A phenylalanine on a short helix of the target, an acyl-CoA thioesterase from a Planctomycetota bacterium, sits where a strand and a helix of the starting minibinder converge. All structures here are computed, so every effect on binding is a prediction rather than a measurement.

Target: MTSELPQGVFVHEHTVRFHETDRAGIIYFARVFEYCHIAFEEMLRAIFGGVDTLFRHGTWGMPLVDAKTRYLKPIYLDERLRIELRVARLGRGSVRFAYRVLGPDGTLRAETELTHAIVSMAEFEPQPVPPELRAGLQGLGLVPADAGGE

Starting binder: GERYEIRFGNAVVRVERDGDNGDFHVSFSQSKDPKDLLETFKDLRNFLENSESLELLSESESISPDPLKNLVKVLFALFFFFFSDERFERLSS

The two are predicted to dock like this:
Amino acid sequence: MTSELPQGVFVHEHTVRFHETDRAGIIYFARVFEYCHIAFEEMLRAIFGGVDTLFRHGTWGMPLVDAKTRYLKPIYLDERLRIELRVARLGRGSVRFAYRVLGPDGTLRAETELTHAIVSMAEFEPQPVPPELRAGLQGLGLVPADAGGE
Amino acid sequence: GERYEIRFGNAVVRVERDGDNGDFHVSFSQSKDPKDLLETFKDLRNFLENSESLELLSESESISPDPLKNLVKVLFALFFFFFSDERFERLSS
């Protein structure tokens, strides 16, 4: 059984720390968005070599315009989470990422979708998904290469 | 189940709790028009600076920060991740 090529998943792992949890040792629920955002940040780091240049001097931005999370099971202190990031939709001027947050036992703890619009920072206007971002996503296997390309 | 909705400019945060096993749904949406983003930024900043705690479902057992305020802070940080450092630093202070 091979799932590597058609599925395109970027994996990030996070071990839950003490300050992320309440007195019962369960994470504050907003932390799920943070874990997913870190996975997204690591993906961008893999594509661009770092996020600082994009953040400080980039000519385009990716503001968050939609977010949804379904919390299914508690996440506890010391658990090593597996966050699986995939591209759910690559639109003309937006990208939707889908995340599965898995516990160490393989149990699905949360499902998250984050949708980003692409904005020109010089004109502060919507713009298409930049070619370097599309190419980066393709290079990571998260978006299919055009069938005739390579 | 229970529903909460908060609006800031053109953004909406919704929190819903299923009545059965406590499944928890959070959604955030806002305008894709960048010009509307500035109004959202102003309102969200005001919310974070001036809001009272909003006890969101399980308030009495928790001794931690306001869960809704933390959610809004996280979404705000994600929202402005790609904007100028000047704006982001002001939000983080």

That phenylalanine is F29. The binder's third strand runs past it, pairing through backbone hydrogen bonds with the target strand from V65 to Y71. The binder's third helix lies along target F29, F33 and H37 and reaches P63, while its first helix covers target V119 and F124. Each candidate mutates the incumbent, the best design so far, which is initially this starting sequence.

The first candidate, F28M, leaves predicted affinity about the same. Binder F28, on the pairing strand, spreads across target L64, V65, D66 and A67. Methionine retains only the L64 contact and the backbone hydrogen bond to A67, suggesting that a flexible hydrophobic side chain can stand in for the ring. The incumbent stays.

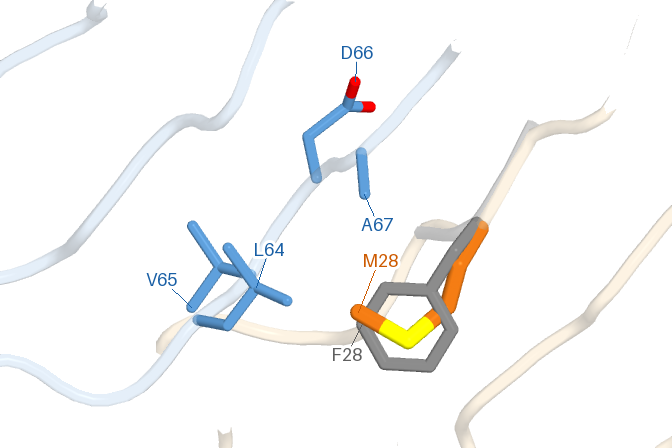
F28M beside target L64, V65, D66 and A67, with the old side chain gray, the new one orange and target residues blue. The close-ups each come from a single predicted structure, whose polar contacts are dashed; the text follows the consensus of the predictions, so the two can differ.

L56R is predicted to be harmless but brings no gain, and is set aside. Neither leucine nor arginine at this position in the binder's second helix makes steady contact with the target, which probably explains why the added charge matters so little.

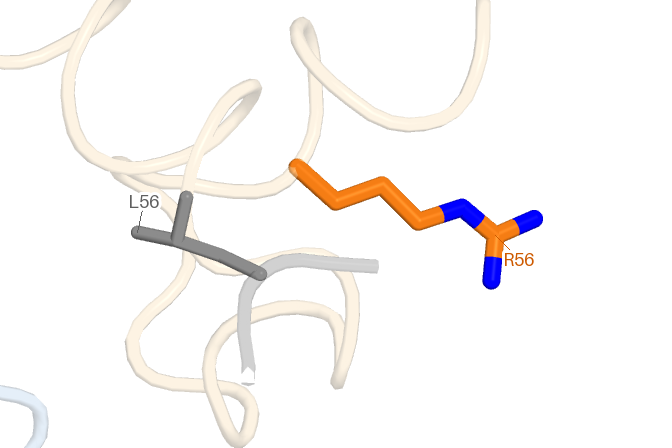
L56R, with the old binder laid onto the new pose and no target residue close enough to draw.

With F28W, L71I and V74R together, predicted affinity decreases, and all are dropped. Tryptophan loses target L64, while I71 and R74 in the third helix both lose target F33. The arginine forms a salt bridge with target E34 but also approaches the like charge of target R31. Poorer hydrophobic coverage may outweigh the new ion pair, though no single mutation can be blamed.

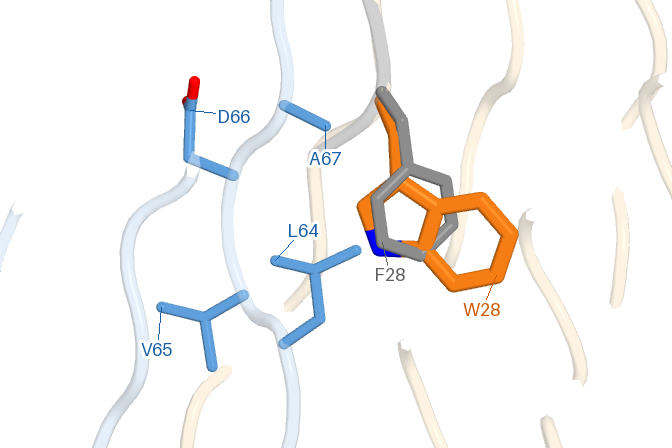
F28W with target L64, V65, D66 and A67.

The combination S29R, L56I and F82W scores level with the incumbent and is not kept. Binder position 29 only grazes target V65 and D66 with either side chain, and position 56 stays out of contact. At the end of the third helix, W82 retains the phenylalanine's contacts with target F40, L54, G61 and M62, adding P63 and a hydrogen bond to the M62 backbone. Tryptophan has a ring NH to donate, which phenylalanine lacks, yet this set shows no net benefit.

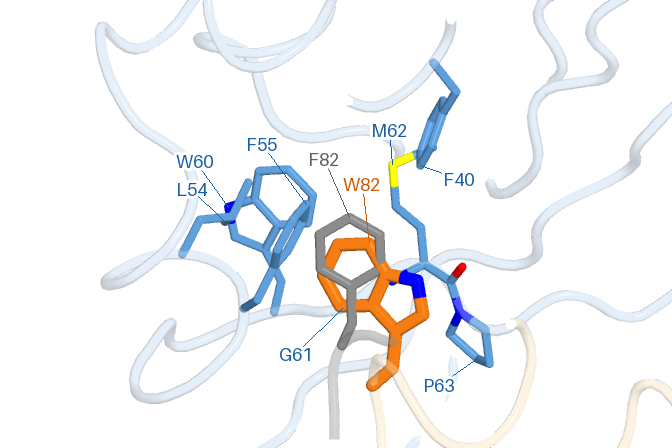
F82W among target F40, L54, F55 and W60 through P63.

F28N, L71M and F83Y are expected to reduce affinity sharply and are discarded. No reliable pose emerges, so the new contacts are unknown. In the incumbent, these binder positions cover target L64 to A67, the F29/F33 patch, and P63, M121 and F124, respectively. Adding polar groups at two hydrophobic sites while reshaping another is a plausible cause.

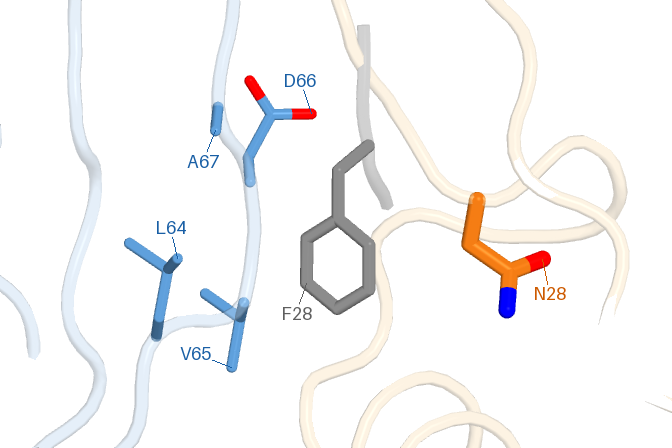
F28N near target L64 through A67, with the variant laid onto the earlier design's pose.

The candidate carrying K35A, L75N and L78N falls far behind in the prediction and is rejected. Its placement on the target is also uncertain. Alanine cannot form binder K35's salt bridge with target E125, and the asparagines replace leucines that rest against target F33, H37 and L64. Burying amides without hydrogen-bond partners is costly, which may contribute.

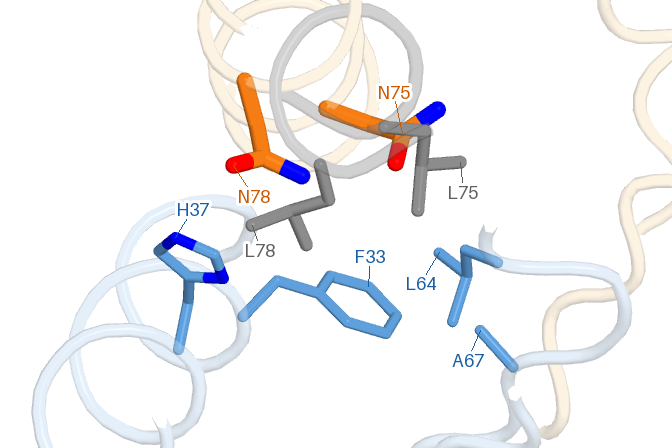
L78N and L75N near target F33, H37, L64 and A67, with the variant laid onto the earlier design's pose.

For P67Q, N70D and F82W, predicted affinity increases, making this the new incumbent. Near the start of the third helix, binder P67 only rests against target F29, whereas glutamine also hydrogen-bonds to its backbone and reaches target Y28. Binder N70 merely brushes target A30, but aspartate meets Y28 and forms a salt bridge with target R31. W82 again adds P63 and the M62 hydrogen bond, this time with target L44 as well. Since F82W also appears in a neutral set, the polar pair is an attractive explanation, but neither member is tested alone.

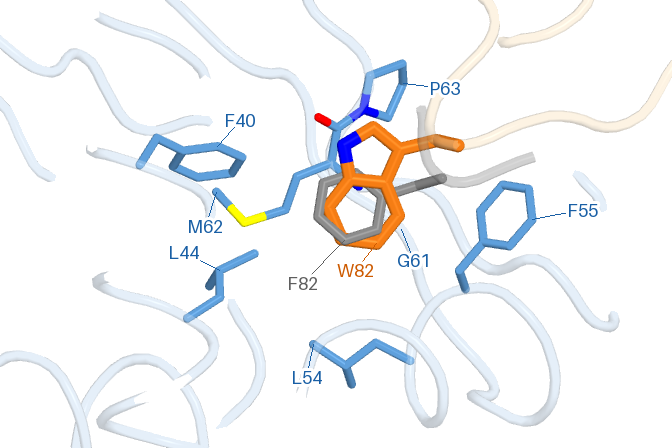
F82W with target F40, L44, L54, F55, G61, M62 and P63.

D85E makes no appreciable difference to predicted affinity and is not adopted. The mutation preserves the charge at a position in the binder's fourth helix that has no steady target partner before or after.

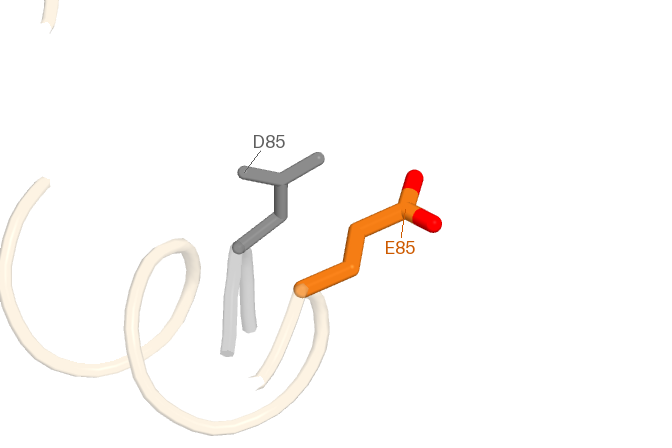
D85E, with no target residue near enough to draw.

V26I ties with the incumbent in the prediction, so valine stays. On the pairing strand, binder V26 touches target F33. Isoleucine also meets target F29 and T69 and shows the T69 backbone hydrogen bond seen at the start. Both side chains are beta-branched and hydrophobic, and apparently either suits this spot.

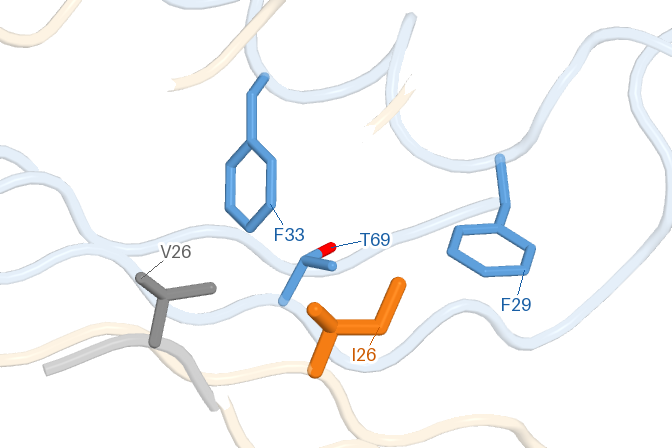
V26I with target F29, F33 and T69, the old binder laid onto the new pose.

Together, K32A, R87Q and L91F are predicted to be neutral and are left behind. Alanine largely gives up binder K32's contacts with target V65 and A117, and glutamine withdraws from target M121. Phenylalanine takes over leucine's place against target F124. The lost contacts may be peripheral, or the larger ring may compensate.

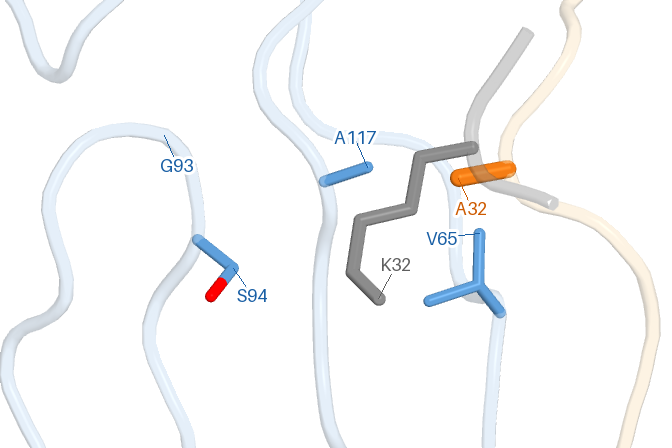
K32A near target V65, G93, S94 and A117.

V26A, F79Y and L91I score below the incumbent and are not retained. Alanine no longer reaches target F33, and I91 loses the leucine's contact with target F124. Binder position 79 only skims target L64 with either ring. Leaving these target aromatics less covered is a likely reason for the decline.

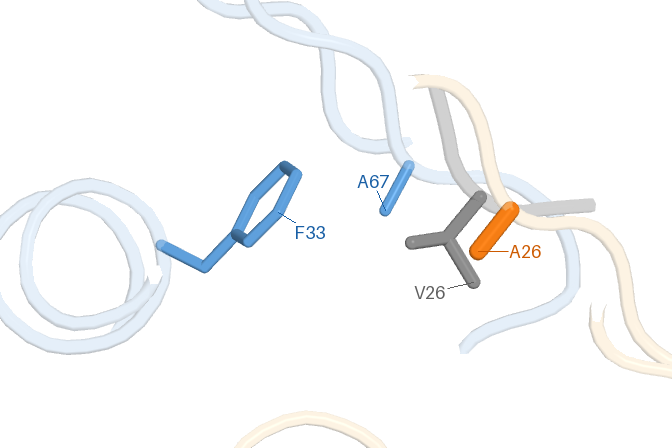
V26A with target F33 and A67.

F81L is expected to leave affinity essentially unchanged, and the incumbent holds. Binder F81, late in the third helix, lies against target H37, E41 and V51, while leucine settles against target F55 instead. This area seems to offer a hydrophobic side chain alternative places to rest.

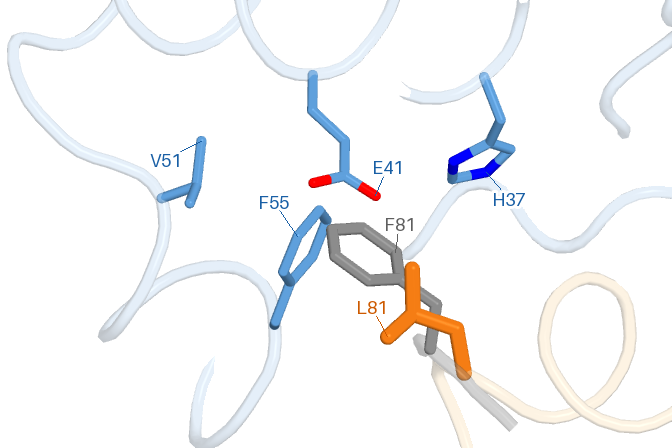
F81L among target H37, E41, V51 and F55.

F24V, H25T and S29R come out ahead in the prediction and join the incumbent. All lie on the pairing strand. Valine preserves binder F24's contacts with target F29 and Y71 and shows the Y71 backbone hydrogen bond present at the start. Threonine meets target K68, where histidine has no steady partner, and arginine forms a salt bridge with target D66 that serine cannot. Beta-branched residues favor strands and may steady the pairing. S29R makes no such bridge in its earlier, neutral set, so its value may depend on context.

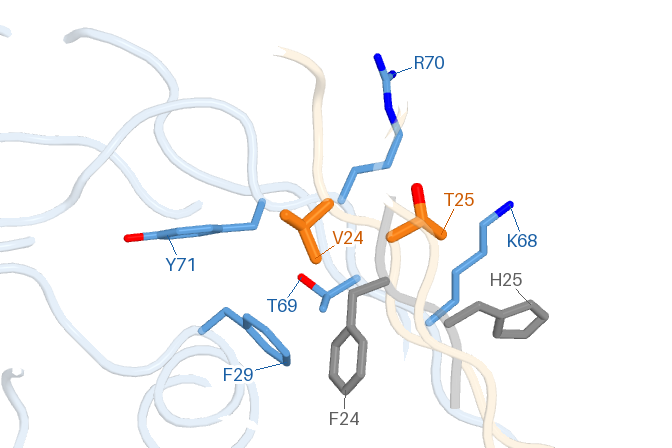
F24V and H25T with target F29 and K68 through Y71, the old binder laid onto the new pose.

The set V26Y, I63L and L78M is predicted to be harmful and is dropped. Tyrosine keeps target F29 and F33 but shifts its side-chain contact from T69 to Y71. Methionine adds target F33 to leucine's H37 and L64. Meanwhile, binder loop residue 63 and neighboring V24 both lose target F29. The bulky tyrosine may crowd this junction, though the loop mutation could equally be responsible.

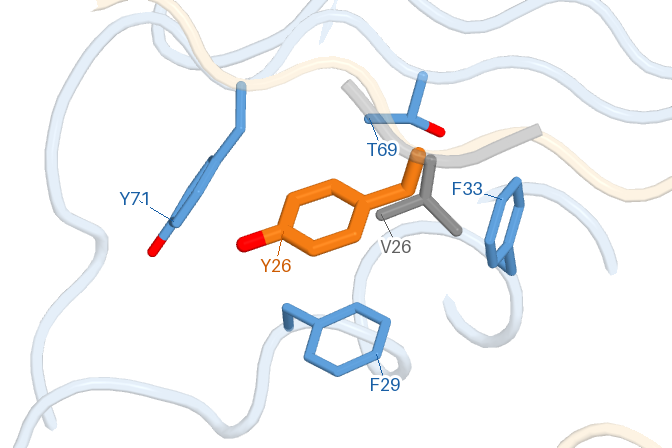
V26Y with target F29, F33, T69 and Y71.

Predicted affinity decreases steeply with L71F, F83I and L91R, and none is carried forward. F71 adds target F29 to leucine's A30 and F33, but binder V15 and V24 lose F29. I83 trades target P63 and F124 for M121, and R91 leaves F124 too. Uncovering F124 and crowding F29 could both contribute.

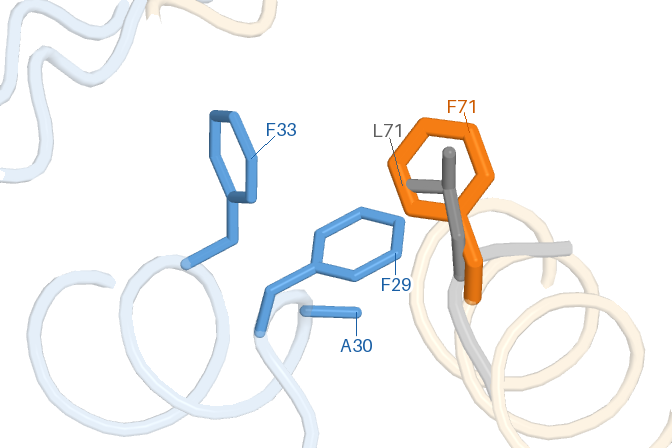
L71F with target F29, A30 and F33.

F28W, Q30N and D66S score far below the incumbent, which remains in place. Tryptophan keeps the backbone bond to target A67 but loses the phenylalanine's packing along L64 to A67. Just past the strand, the shorter N30 holds target V65 but lacks glutamine's hydrogen bond to the L64 backbone. Binder S66 sits closer to target Y28 than the aspartate does. Both candidates containing W28 lose L64 and fare worse, hinting that the larger ring fits poorly.

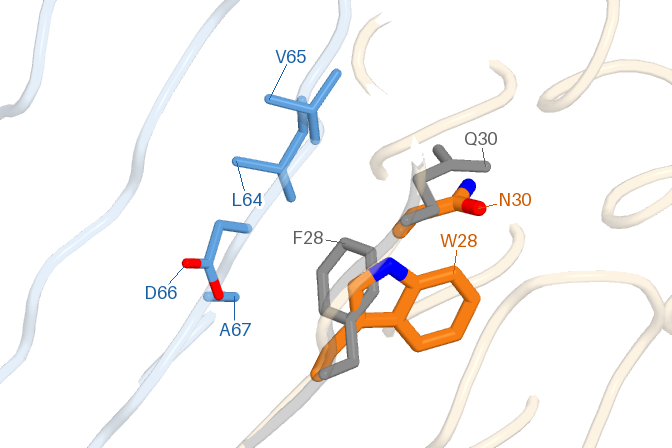
F28W and Q30N along target L64, V65, D66 and A67.

L37M is expected to enhance affinity and becomes the incumbent. In the binder's first helix, leucine contacts target P63 and V65, while methionine keeps P63 and reaches V119 instead. The gain belongs to this lone mutation, perhaps because an unbranched chain fits the hydrophobic surface better. It comes despite binder F28 losing its side-chain contact with target A67, and binder K32 losing target A117.

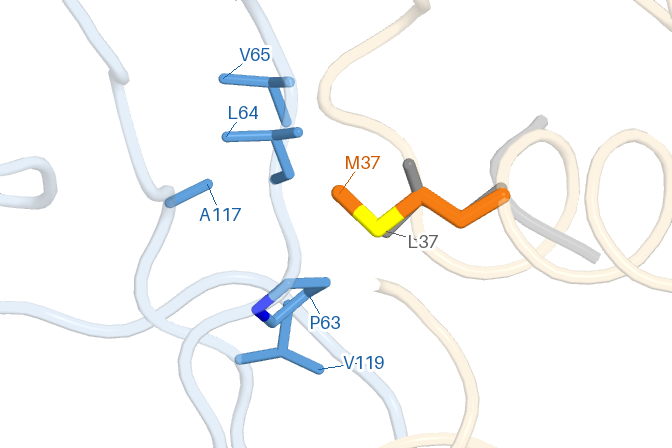
L37M among target P63, L64, V65, A117 and V119.

The best design overall carries F24V, H25T, S29R, L37M, P67Q, N70D and F82W. It scores far above the start in the prediction, and its interface is modeled with confidence.

Final binder: GERYEIRFGNAVVRVERDGDNGDVTVSFRQSKDPKDMLETFKDLRNFLENSESLELLSESESISPDQLKDLVKVLFALFFFWFSDERFERLSS

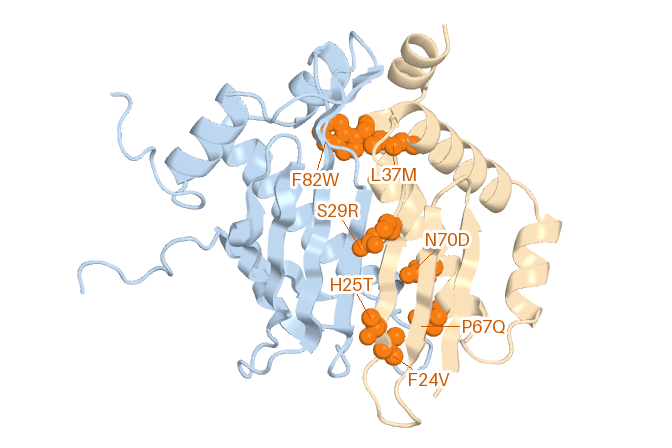
The whole final complex, with the target pale blue, the binder pale orange and side chains that differ from the start as orange spheres.

The predictions favor a binder that pairs its backbone with target V65 to Y71 and covers the hydrophobic surfaces alongside. On the strand, that means valine or isoleucine at binder 26 for target F29 and F33, and phenylalanine or methionine at 28 for target L64. The best design also has V24 and T25, with Q30 reaching the target backbone. In the helices, the favored side chains are leucines at 71 and 78 against target F33 and H37, methionine at 37 against P63 and V119, a large aromatic at 82 beside M62, and F83 with leucine or phenylalanine at 91 over F124.

Polar residues are favored where they have partners, although these come only from combined mutations: binder Q67 with the target F29 backbone, binder D70 with target R31, and binder R29 with target D66. The substitutions tried at binder 56 and 85 matter little. Candidates that fall behind, all with several mutations, suggest avoiding asparagine at hydrophobic positions, tryptophan at 28, alanine or tyrosine at 26, extra bulk around target F29, and changes that uncover target F33, L64 or F124.